# Substitutions in a nanobody against a Mycobacteriales NYN domain protein

The surface covered by this nanobody consisted mainly of a helical stretch, a short strand and the loop between them. It belonged to an NYN domain-containing protein from Mycobacteriales, of which the sequence below may be a single domain. All structures and binding outcomes described here were computed, not measured.

Target sequence: MPFTETLKDAKGRKAAKRRIVLVDIENVVGGLSAVRDHVSWAKVVIGECVPAQPGDQVVIGVGPTGLLDLACAWKSVRYVMRPGQNGADLALLEVLGENIADRFTEVVLVSGDGIFTHAIAALASRGVKTTVVAHASGLSRRLEFAAGEVRLLPEQPSPRSVAAVSNMDVA

Starting nanobody: QLQLVESGGGLVQAGGSMRLSCAASGSISNEIMGWHRQAPGKQRELVAAIFLKYTKYDDSVKGRFTISRDNTKNTVYLQMNSLKVEDTAVYYCARWSLDWDEYDYWGQGTQVTVSS

Folding the sequences together gives this model.
Amino acid sequence: MPFTETLKDAKGRKAAKRRIVLVDIENVVGGLSAVRDHVSWAKVVIGECVPAQPGDQVVIGVGPTGLLDLACAWKSVRYVMRPGQNGADLALLEVLGENIADRFTEVVLVSGDGIFTHAIAALASRGVKTTVVAHASGLSRRLEFAAGEVRLLPEQPSPRSVAAVSNMDVA
Amino acid sequence: QLQLVESGGGLVQAGGSMRLSCAASGSISNEIMGWHRQAPGKQRELVAAIFLKYTKYDDSVKGRFTISRDNTKNTVYLQMNSLKVEDTAVYYCARWSLDWDEYDYWGQGTQVTVSS
């Protein structure tokens, strides 16, 4: 359904029915060093959980060392980053602090990291529909309870993860 | 409207060196800048990209090409050493959009021809 109508108060607030999708790519692929090899997989599985809608703004946070690998594989999105430890998380938190409730009616956060709990709860308290998309194994309980909806990503087999499953099957 | 103008292309012998320049009409200091190339009958492919101090290279040019930039001159460079005939192509400077609805910007291209 197109987002051409203002949902809040068409005469008073002029808010459009729009969705913002924030992606913590390092959380999805299992770390900054995994971005190069796994961003294409991440794009596919996130797209399955969060099918694109007209008017979506997609924002992807990534550490600066991963930006070029991300940008080469996943185009037509907003990239945000900050240098330093946890820079990608801080950049996404900054976006979540930009008058989101005035510009968007829905937020999708693709991350299980509990650092986002307060920001998601604050948006929900202002009437924004909140959805968290994450791996079950990495989903913070605080974040899960703060979100209006949760969706689970499929697990990505890794060489180490595959080896562990094979050993368990044998044993 | 950002403008990108490449220069420095031409004819060079295999094993030689060449430096391409890309002058931008505006600031490039916080932008992803890069070089692509297109050989006849082939798709345009990434050669090198730079963001802040970080660089990325196509495997075919690693160790031979170096991307760099001078933010005070709003210029991006591609130093090409140990050139091979297969490096023959039109080389394009590009700025990739960091935002959803902004255009990517491309130069007109400069021909590089490597003779054996």
């Amino acid at each position: 359904m197109p987002f051409t109508e203002t949902l809040k108060d068409a005469k008073g607030r002029k808010a459009a029915k729009r969705r913002i999708v924030l992606v913590d790519i390092e959380n999805v692929v299992g770390g900054l060093s995994a971005v190069r090899d796994h961003v294409s997989w991440a794009k596919v599985v996130i797209g399955e959980c969060v099918p694109a809608q007209p008017g979506d703004q997609v924002v992807i946070g990534v550490g600066p060392t991963g930006l070029l690998d991300l940008a080469c594989a996943w185009k037509s999105v907003r990239y945000v980053m900050r240098p330093g430890q946890n820079g990608a998380d801080l950049a996404l938190l900054e976006v979540l602090g930009e008058n989101i409730a005035d510009r968007f009616t829905e937020v999708v956060l693709v991350s299980g990291d509990g650092i986002f709990t307060h920001a998601i709860a604050a948006l929900a308290s202002r009437g924004v529909k909140t959805t968290v998309v994450a791996h079950a194994s990495g989903l913070s309980r605080r974040l899960e309870f703060a979100a209006g909806e949760v969706r689970l990503l499929p697990e990505q087999p890794s060489p180490r993860s595959v080896a562990a499953v094979s050993n368990m099957d044998v044993a | 409207q950002l403008q990108l103008v490449e220069s420095g292309g031409g004819l060079v012998q295999a094993g030689g060196s060449m430096r391409l320049s890309c002058a931008a009409s505006g600031s490039i200091s916080n932008e992803i800048m890069g070089w692509h190339r297109q050989a006849p009958g082939k798709q345009r492919e990434l050669v090198a990209a730079i963001f802040l101090k970080y660089t990325k290279y196509d495997d075919s040019v690693k160790g031979r090409f170096t991307i760099s930039r001078d933010n005070t001159k709003n210029t991006v460079y591609l130093q090409m050493n140990s050139l091979k005939v297969e490096d023959t192509a039109v080389y394009y400077c590009a700025r990739w959009s960091l935002d959803w609805d902004e255009y990517d910007y491309w130069g007109q291209g400069t021909q590089v021809t490597v003779s054996s």

In the starting model, the nanobody's CDR1 and CDR2 loops faced the target's helical stretch from Pro64 to Cys72, while CDR3 reached from the end of that stretch to the strand carrying Arg78 and Tyr79. Each variant was built on, and compared with, the best design so far, called the working design.

## Phe51Leu

Phe51 in CDR2, which rested against target Leu67, Leu68 and Met81, was changed to leucine. The variant came out far behind in the prediction. No reliable binding arrangement emerged, suggesting that a smaller aliphatic group could not replace the ring on this hydrophobic patch.

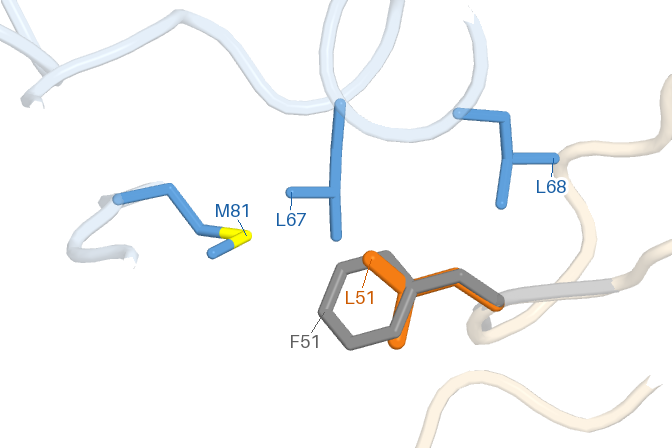
Phe51Leu laid onto the earlier pose, with the old side chain gray, the new one orange, and target Leu67, Leu68 and Met81 blue. Dashes in these pictures mark polar contacts in a single prediction; a bond that most other predictions lack is treated as absent in the text.

## Tyr54Asn

Asparagine replaced CDR2 Tyr54, whose side chain lay against target Pro64 and Thr65. The prediction was essentially unchanged, and the substitution was not kept. Asn54 retained only the Thr65 contact, but binder Phe51 reached Pro64, and binder Trp100 gained a backbone hydrogen bond to target Val77. These adjustments may have offset the missing ring.

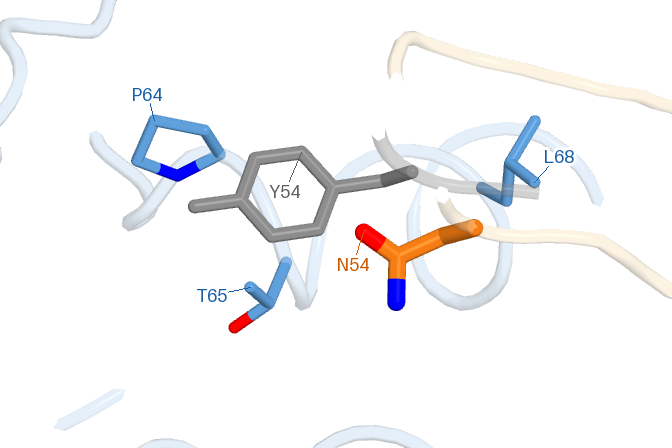
Tyr54Asn beside target Pro64, Thr65 and Leu68.

## Trp100Lys

Trp100 in CDR3, in contact with the target loop at Ser76 and Val77, became lysine. The modelled interaction got much weaker, and the nanobody could not be placed with confidence. A flexible, charged chain was probably a poor substitute for the broad indole surface.

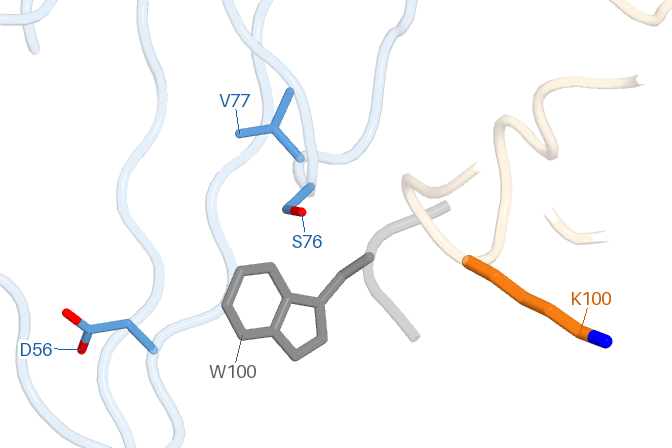
Trp100Lys superimposed on the earlier pose, with target Asp56, Ser76 and Val77.

## Ser97Asp

Ser97 in CDR3, which only grazed target Tyr79, was exchanged for aspartate. This was expected to hurt binding greatly. The model gave no dependable complex, perhaps because a larger, charged group disturbed the loop between the interface residues on either side.

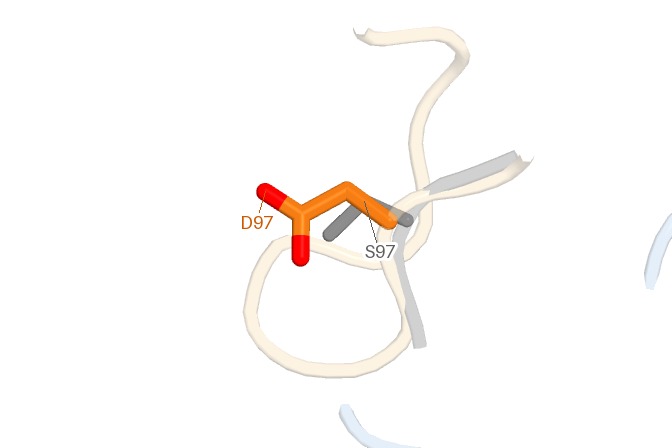
Ser97Asp laid onto the earlier pose, with no target residue near enough to draw.

## Trp96Leu

Leucine took the place of CDR3 Trp96, which covered target Ala71 and Cys72. The prediction put this variant well behind the working design, with its position on the target uncertain. Those small target side chains may leave a space that needs a large ring to fill it.

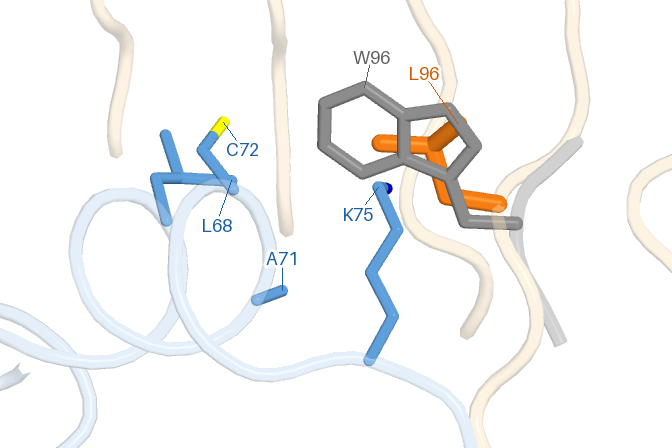
Trp96Leu with target Leu68, Ala71, Cys72 and Lys75.

## Phe51Glu

Binder Phe51, the partner of target Leu67, Leu68 and Met81, was next changed to glutamate. Predicted binding fell sharply, and no convincing pose remained. As with leucine, losing the ring was a likely cause, here compounded by placing a charge against nonpolar side chains.

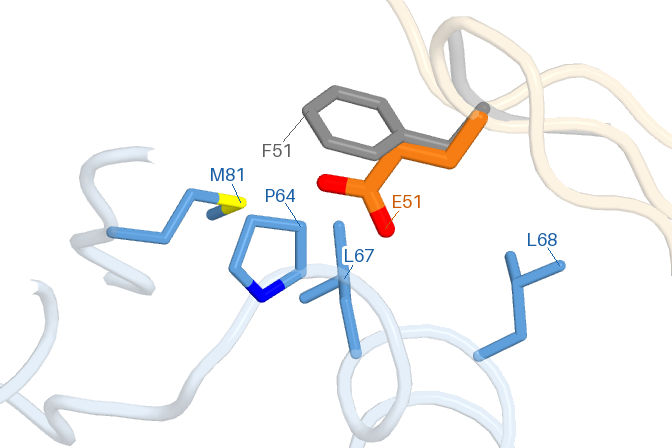
Phe51Glu overlaid on the earlier pose, with target Pro64, Leu67, Leu68 and Met81.

## Ala49Tyr

Ala49 in CDR2 made only marginal contact with target Leu68 and was replaced by tyrosine. A much weaker modelled interaction followed. The complex was poorly defined, plausibly because the ring needed more room than there was beside the helix.

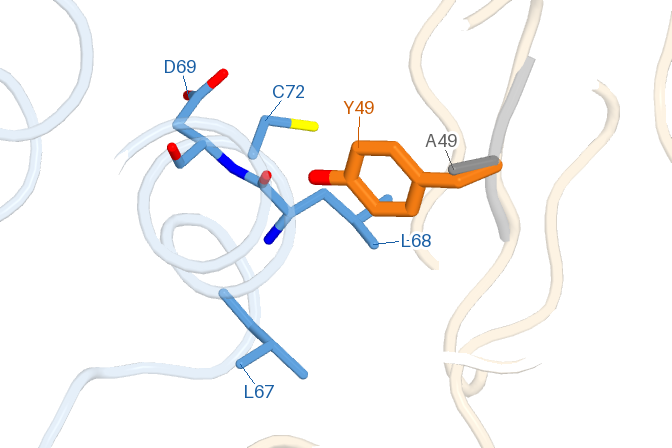
Ala49Tyr laid onto the earlier pose, near target Leu67, Leu68, Asp69 and Cys72.

## Asp99Ile

Isoleucine was substituted for CDR3 Asp99, which formed a salt bridge with target Arg78. The variant came out behind in the prediction and lacked a trustworthy pose. Isoleucine cannot pair with arginine's positive charge, which probably contributed.

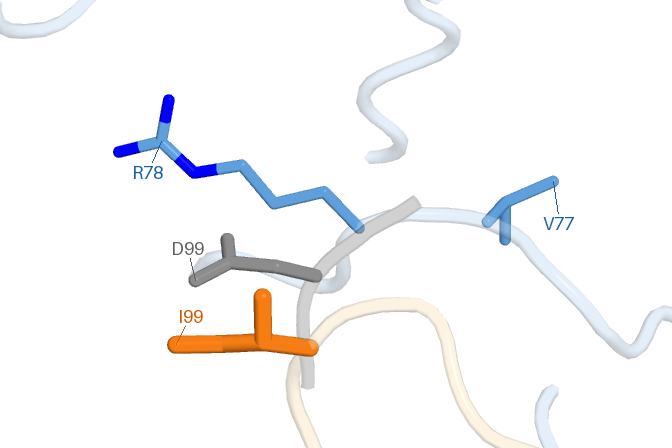
Asp99Ile with target Val77 and Arg78.

## Thr55Trp

Thr55 in CDR2, which just brushed target Leu68, became tryptophan. The substitution was expected to hurt, so the starting sequence remained the working design. With no secure placement to inspect, crowding by the indole was only a possible explanation.

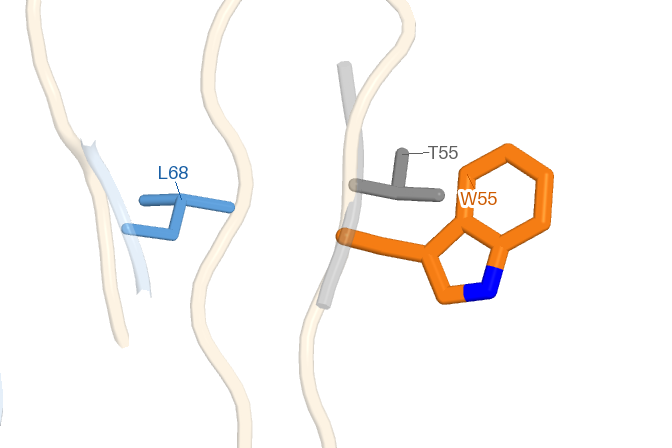
Thr55Trp next to target Leu68.

## Tyr54Asp

Binder Tyr54, lying against target Pro64 and Thr65, was this time changed to aspartate. The variant came out ahead in the prediction and became the working design. Asp54 only skimmed target Pro64, Thr65 and Leu68, while binder Phe51 gained packing against Pro64, as did binder Asp99 against target Arg78. Since the similarly sized asparagine had made little difference, the negative charge may have mattered, although Asp54 formed no salt bridge with the target.

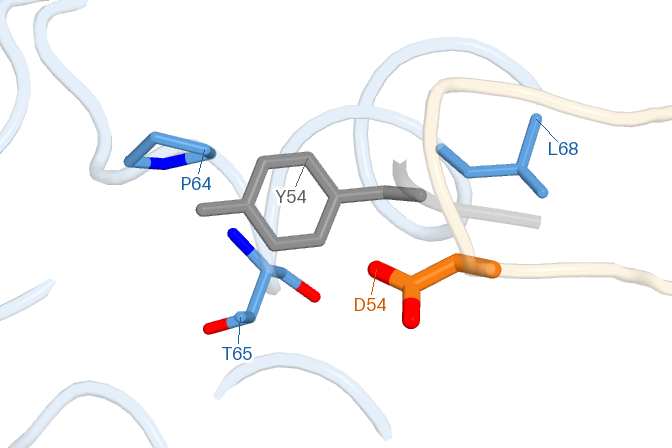
Tyr54Asp beside target Pro64, Thr65 and Leu68.

## Trp100Phe

Binder Trp100, now resting on target Gln57, Val77 and Arg78, was replaced by phenylalanine. The modelled interaction got weaker. Phe100 scarcely reached Val77 and Arg78, which, together with the lysine result, suggested that the site needed the full breadth of tryptophan.

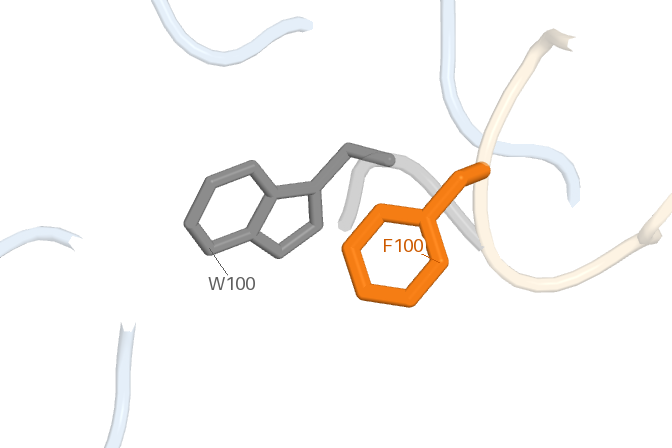
Trp100Phe with the old binder laid onto the new pose and no target residue close enough to draw.

## Trp96Ile

Isoleucine replaced binder Trp96 over target Ala71 and Cys72. In the prediction, the variant fell behind. Ile96 made only faint contact with those residues and target Lys75. New contacts elsewhere, including binder Ile32 against target Leu68, apparently could not make up for the lost ring.

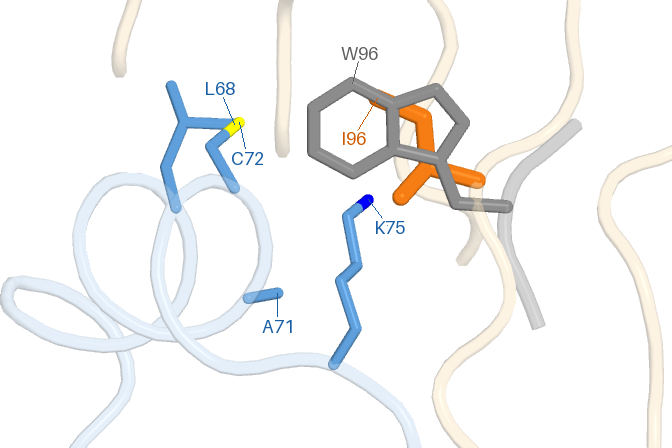
Trp96Ile with target Leu68, Ala71, Cys72 and Lys75.

## Leu52Tyr

Leu52 in CDR2, which lightly touched target Pro64, was changed to tyrosine. This was expected to hurt binding. Yet Tyr52 packed against target Met81, and binder Ile32 gained contact with target Leu68, so the contacts did not explain the result.

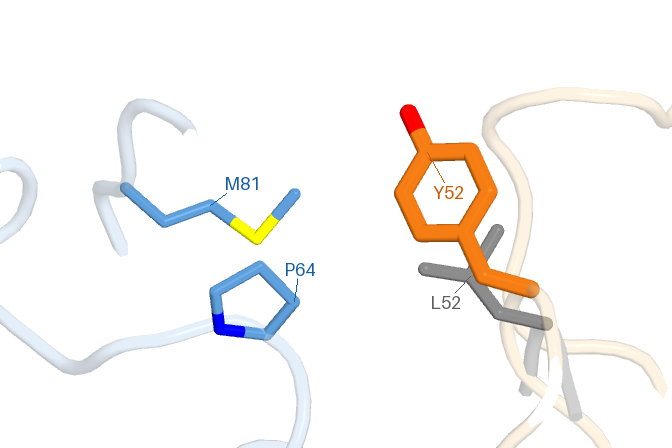
Leu52Tyr with target Pro64 and Met81.

## Leu98Asn

Asparagine replaced CDR3 Leu98, which lay against target Leu67 and Tyr79 and shared a backbone hydrogen bond with the latter. The modelled interaction became far weaker, with no credible pose. Asparagine has the same backbone groups, so the likelier cause was the loss of hydrophobic packing that held them beside the target strand.

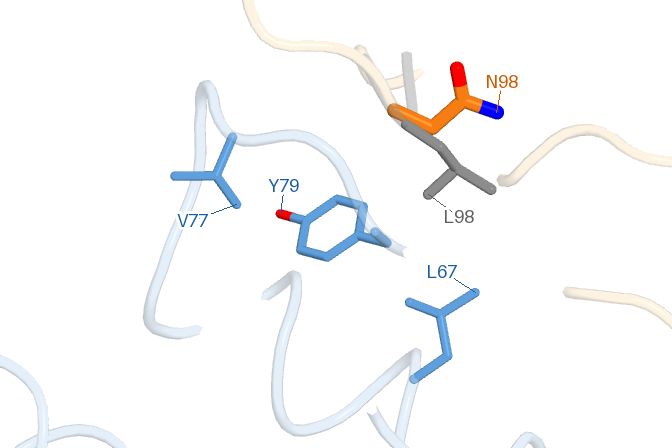
Leu98Asn among target Leu67, Val77 and Tyr79.

## Asp54Lys

Binder Asp54, at the fringe of target Pro64, Thr65 and Leu68, was switched to lysine. The charge reversal came out far behind in the prediction and left the binding geometry unresolved. This fitted a preference for negative over neutral over positive side chains here, though the contacts did not reveal its source.

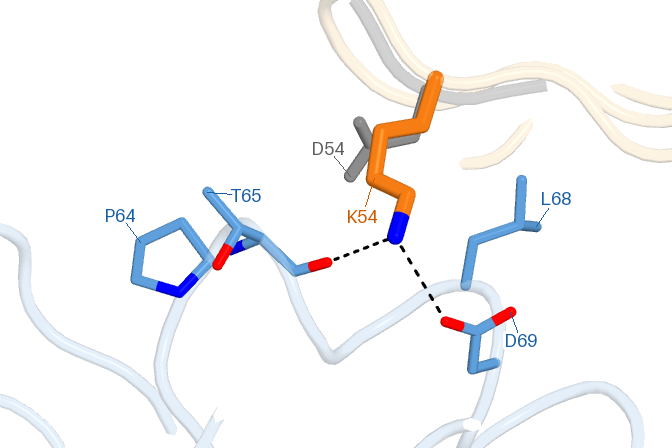
Asp54Lys with target Pro64, Thr65, Leu68 and Asp69.

## Leu52Arg

Arginine was substituted for binder Leu52, still in glancing contact with target Pro64. The modelled interaction got stronger, and Leu52Arg/Tyr54Asp became the working design. Arg52 packed against Pro64, although binder Asp99 lost its packing with target Arg78. The long, flexible chain may have settled on the proline in a way that neither leucine nor tyrosine could.

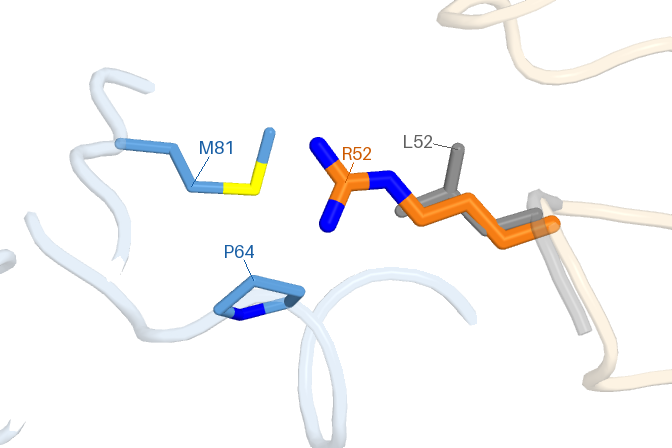
Leu52Arg with target Pro64 and Met81.

## Ser97Ala

Binder Ser97, by now without a consistent target contact, became alanine. This substitution was expected to help and joined the working design. Ala97 only grazed target Tyr79. Binder Asp99 regained its packing against target Arg78, but binder Phe51 lost contact with target Pro64 and Leu68, and binder Lys56 approached the like-charged target Arg36. These mixed changes offered no clear explanation, though a small nonpolar residue may have suited the shape of CDR3 better than serine or aspartate.

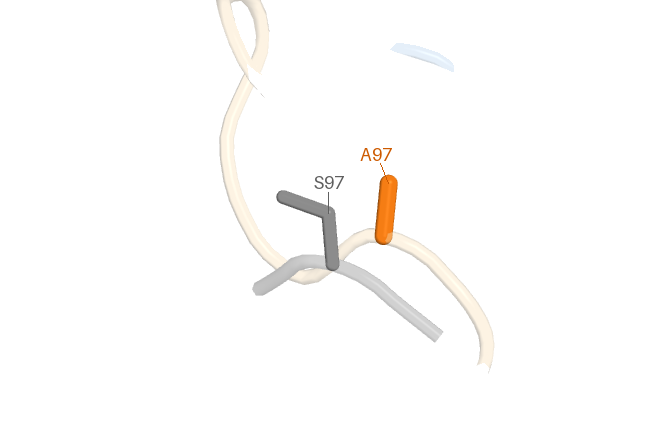
Ser97Ala, with no target residue near enough to be shown.

## Trp96Ile

Binder Trp96, which still covered target Ala71 and Cys72, was changed to isoleucine in the updated working design. The prediction placed the variant far behind. Ile96 retained only a slight touch on target Lys75. Although binder Phe51 recovered target Leu68, binder Leu98 lost its backbone hydrogen bond to target Tyr79, and binder Trp100 left target Gln57. Trp96 therefore seemed to help position the rest of CDR3.

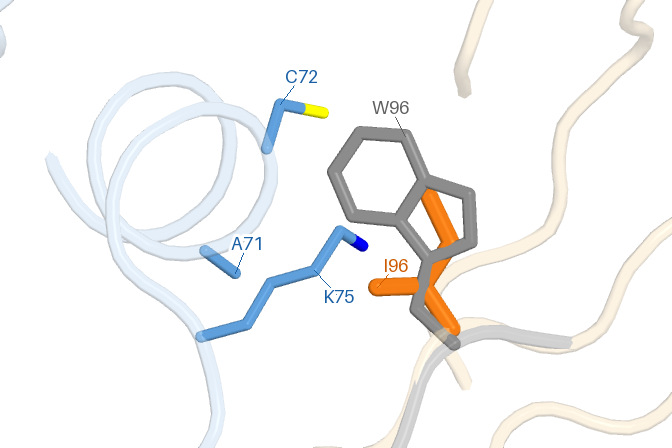
Trp96Ile with the old binder laid onto the new pose, showing target Ala71, Cys72 and Lys75.

## The resulting design and the target's preferences

The best design was Leu52Arg/Tyr54Asp/Ser97Ala. It came out far ahead of the start in the prediction and had a confidently modelled interface.

Final nanobody: QLQLVESGGGLVQAGGSMRLSCAASGSISNEIMGWHRQAPGKQRELVAAIFRKDTKYDDSVKGRFTISRDNTKNTVYLQMNSLKVEDTAVYYCARWALDWDEYDYWGQGTQVTVSS

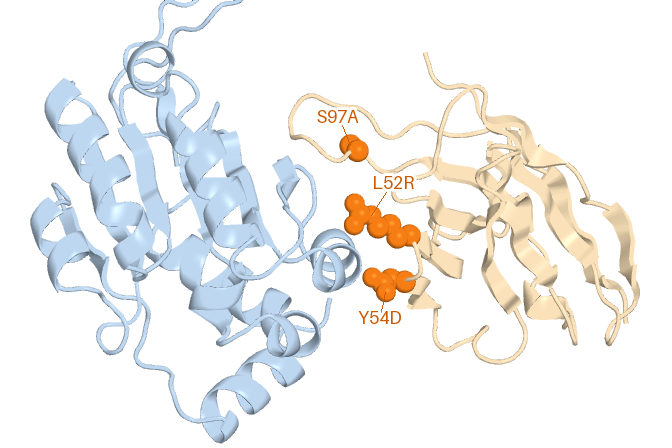
The whole final complex, with the target pale blue, the binder pale orange, and the side chains of Leu52Arg/Tyr54Asp/Ser97Ala as orange spheres.

The predictions favored an interface carried by large hydrophobic side chains: binder Phe51 on target Leu67 and Met81, Trp96 on target Ala71 and Cys72, Leu98 on target Tyr79 with its backbone hydrogen bond, and Trp100 on target Gln57 and Val77. Aspartate was preferred to isoleucine at binder position 99, beside target Arg78. Binder Ile32 also packed against target Leu67, and binder Lys56 formed a salt bridge with target Asp69, but neither was varied.

The predicted gains came from the margins of this core, with arginine at binder position 52, a short acidic residue at 54 and a small nonpolar one at 97. The predictions argued against smaller or more polar residues at the hydrophobic anchors, bulky rings at binder positions 49, 52 and 55, a positive charge at 54 and a negative charge at 97.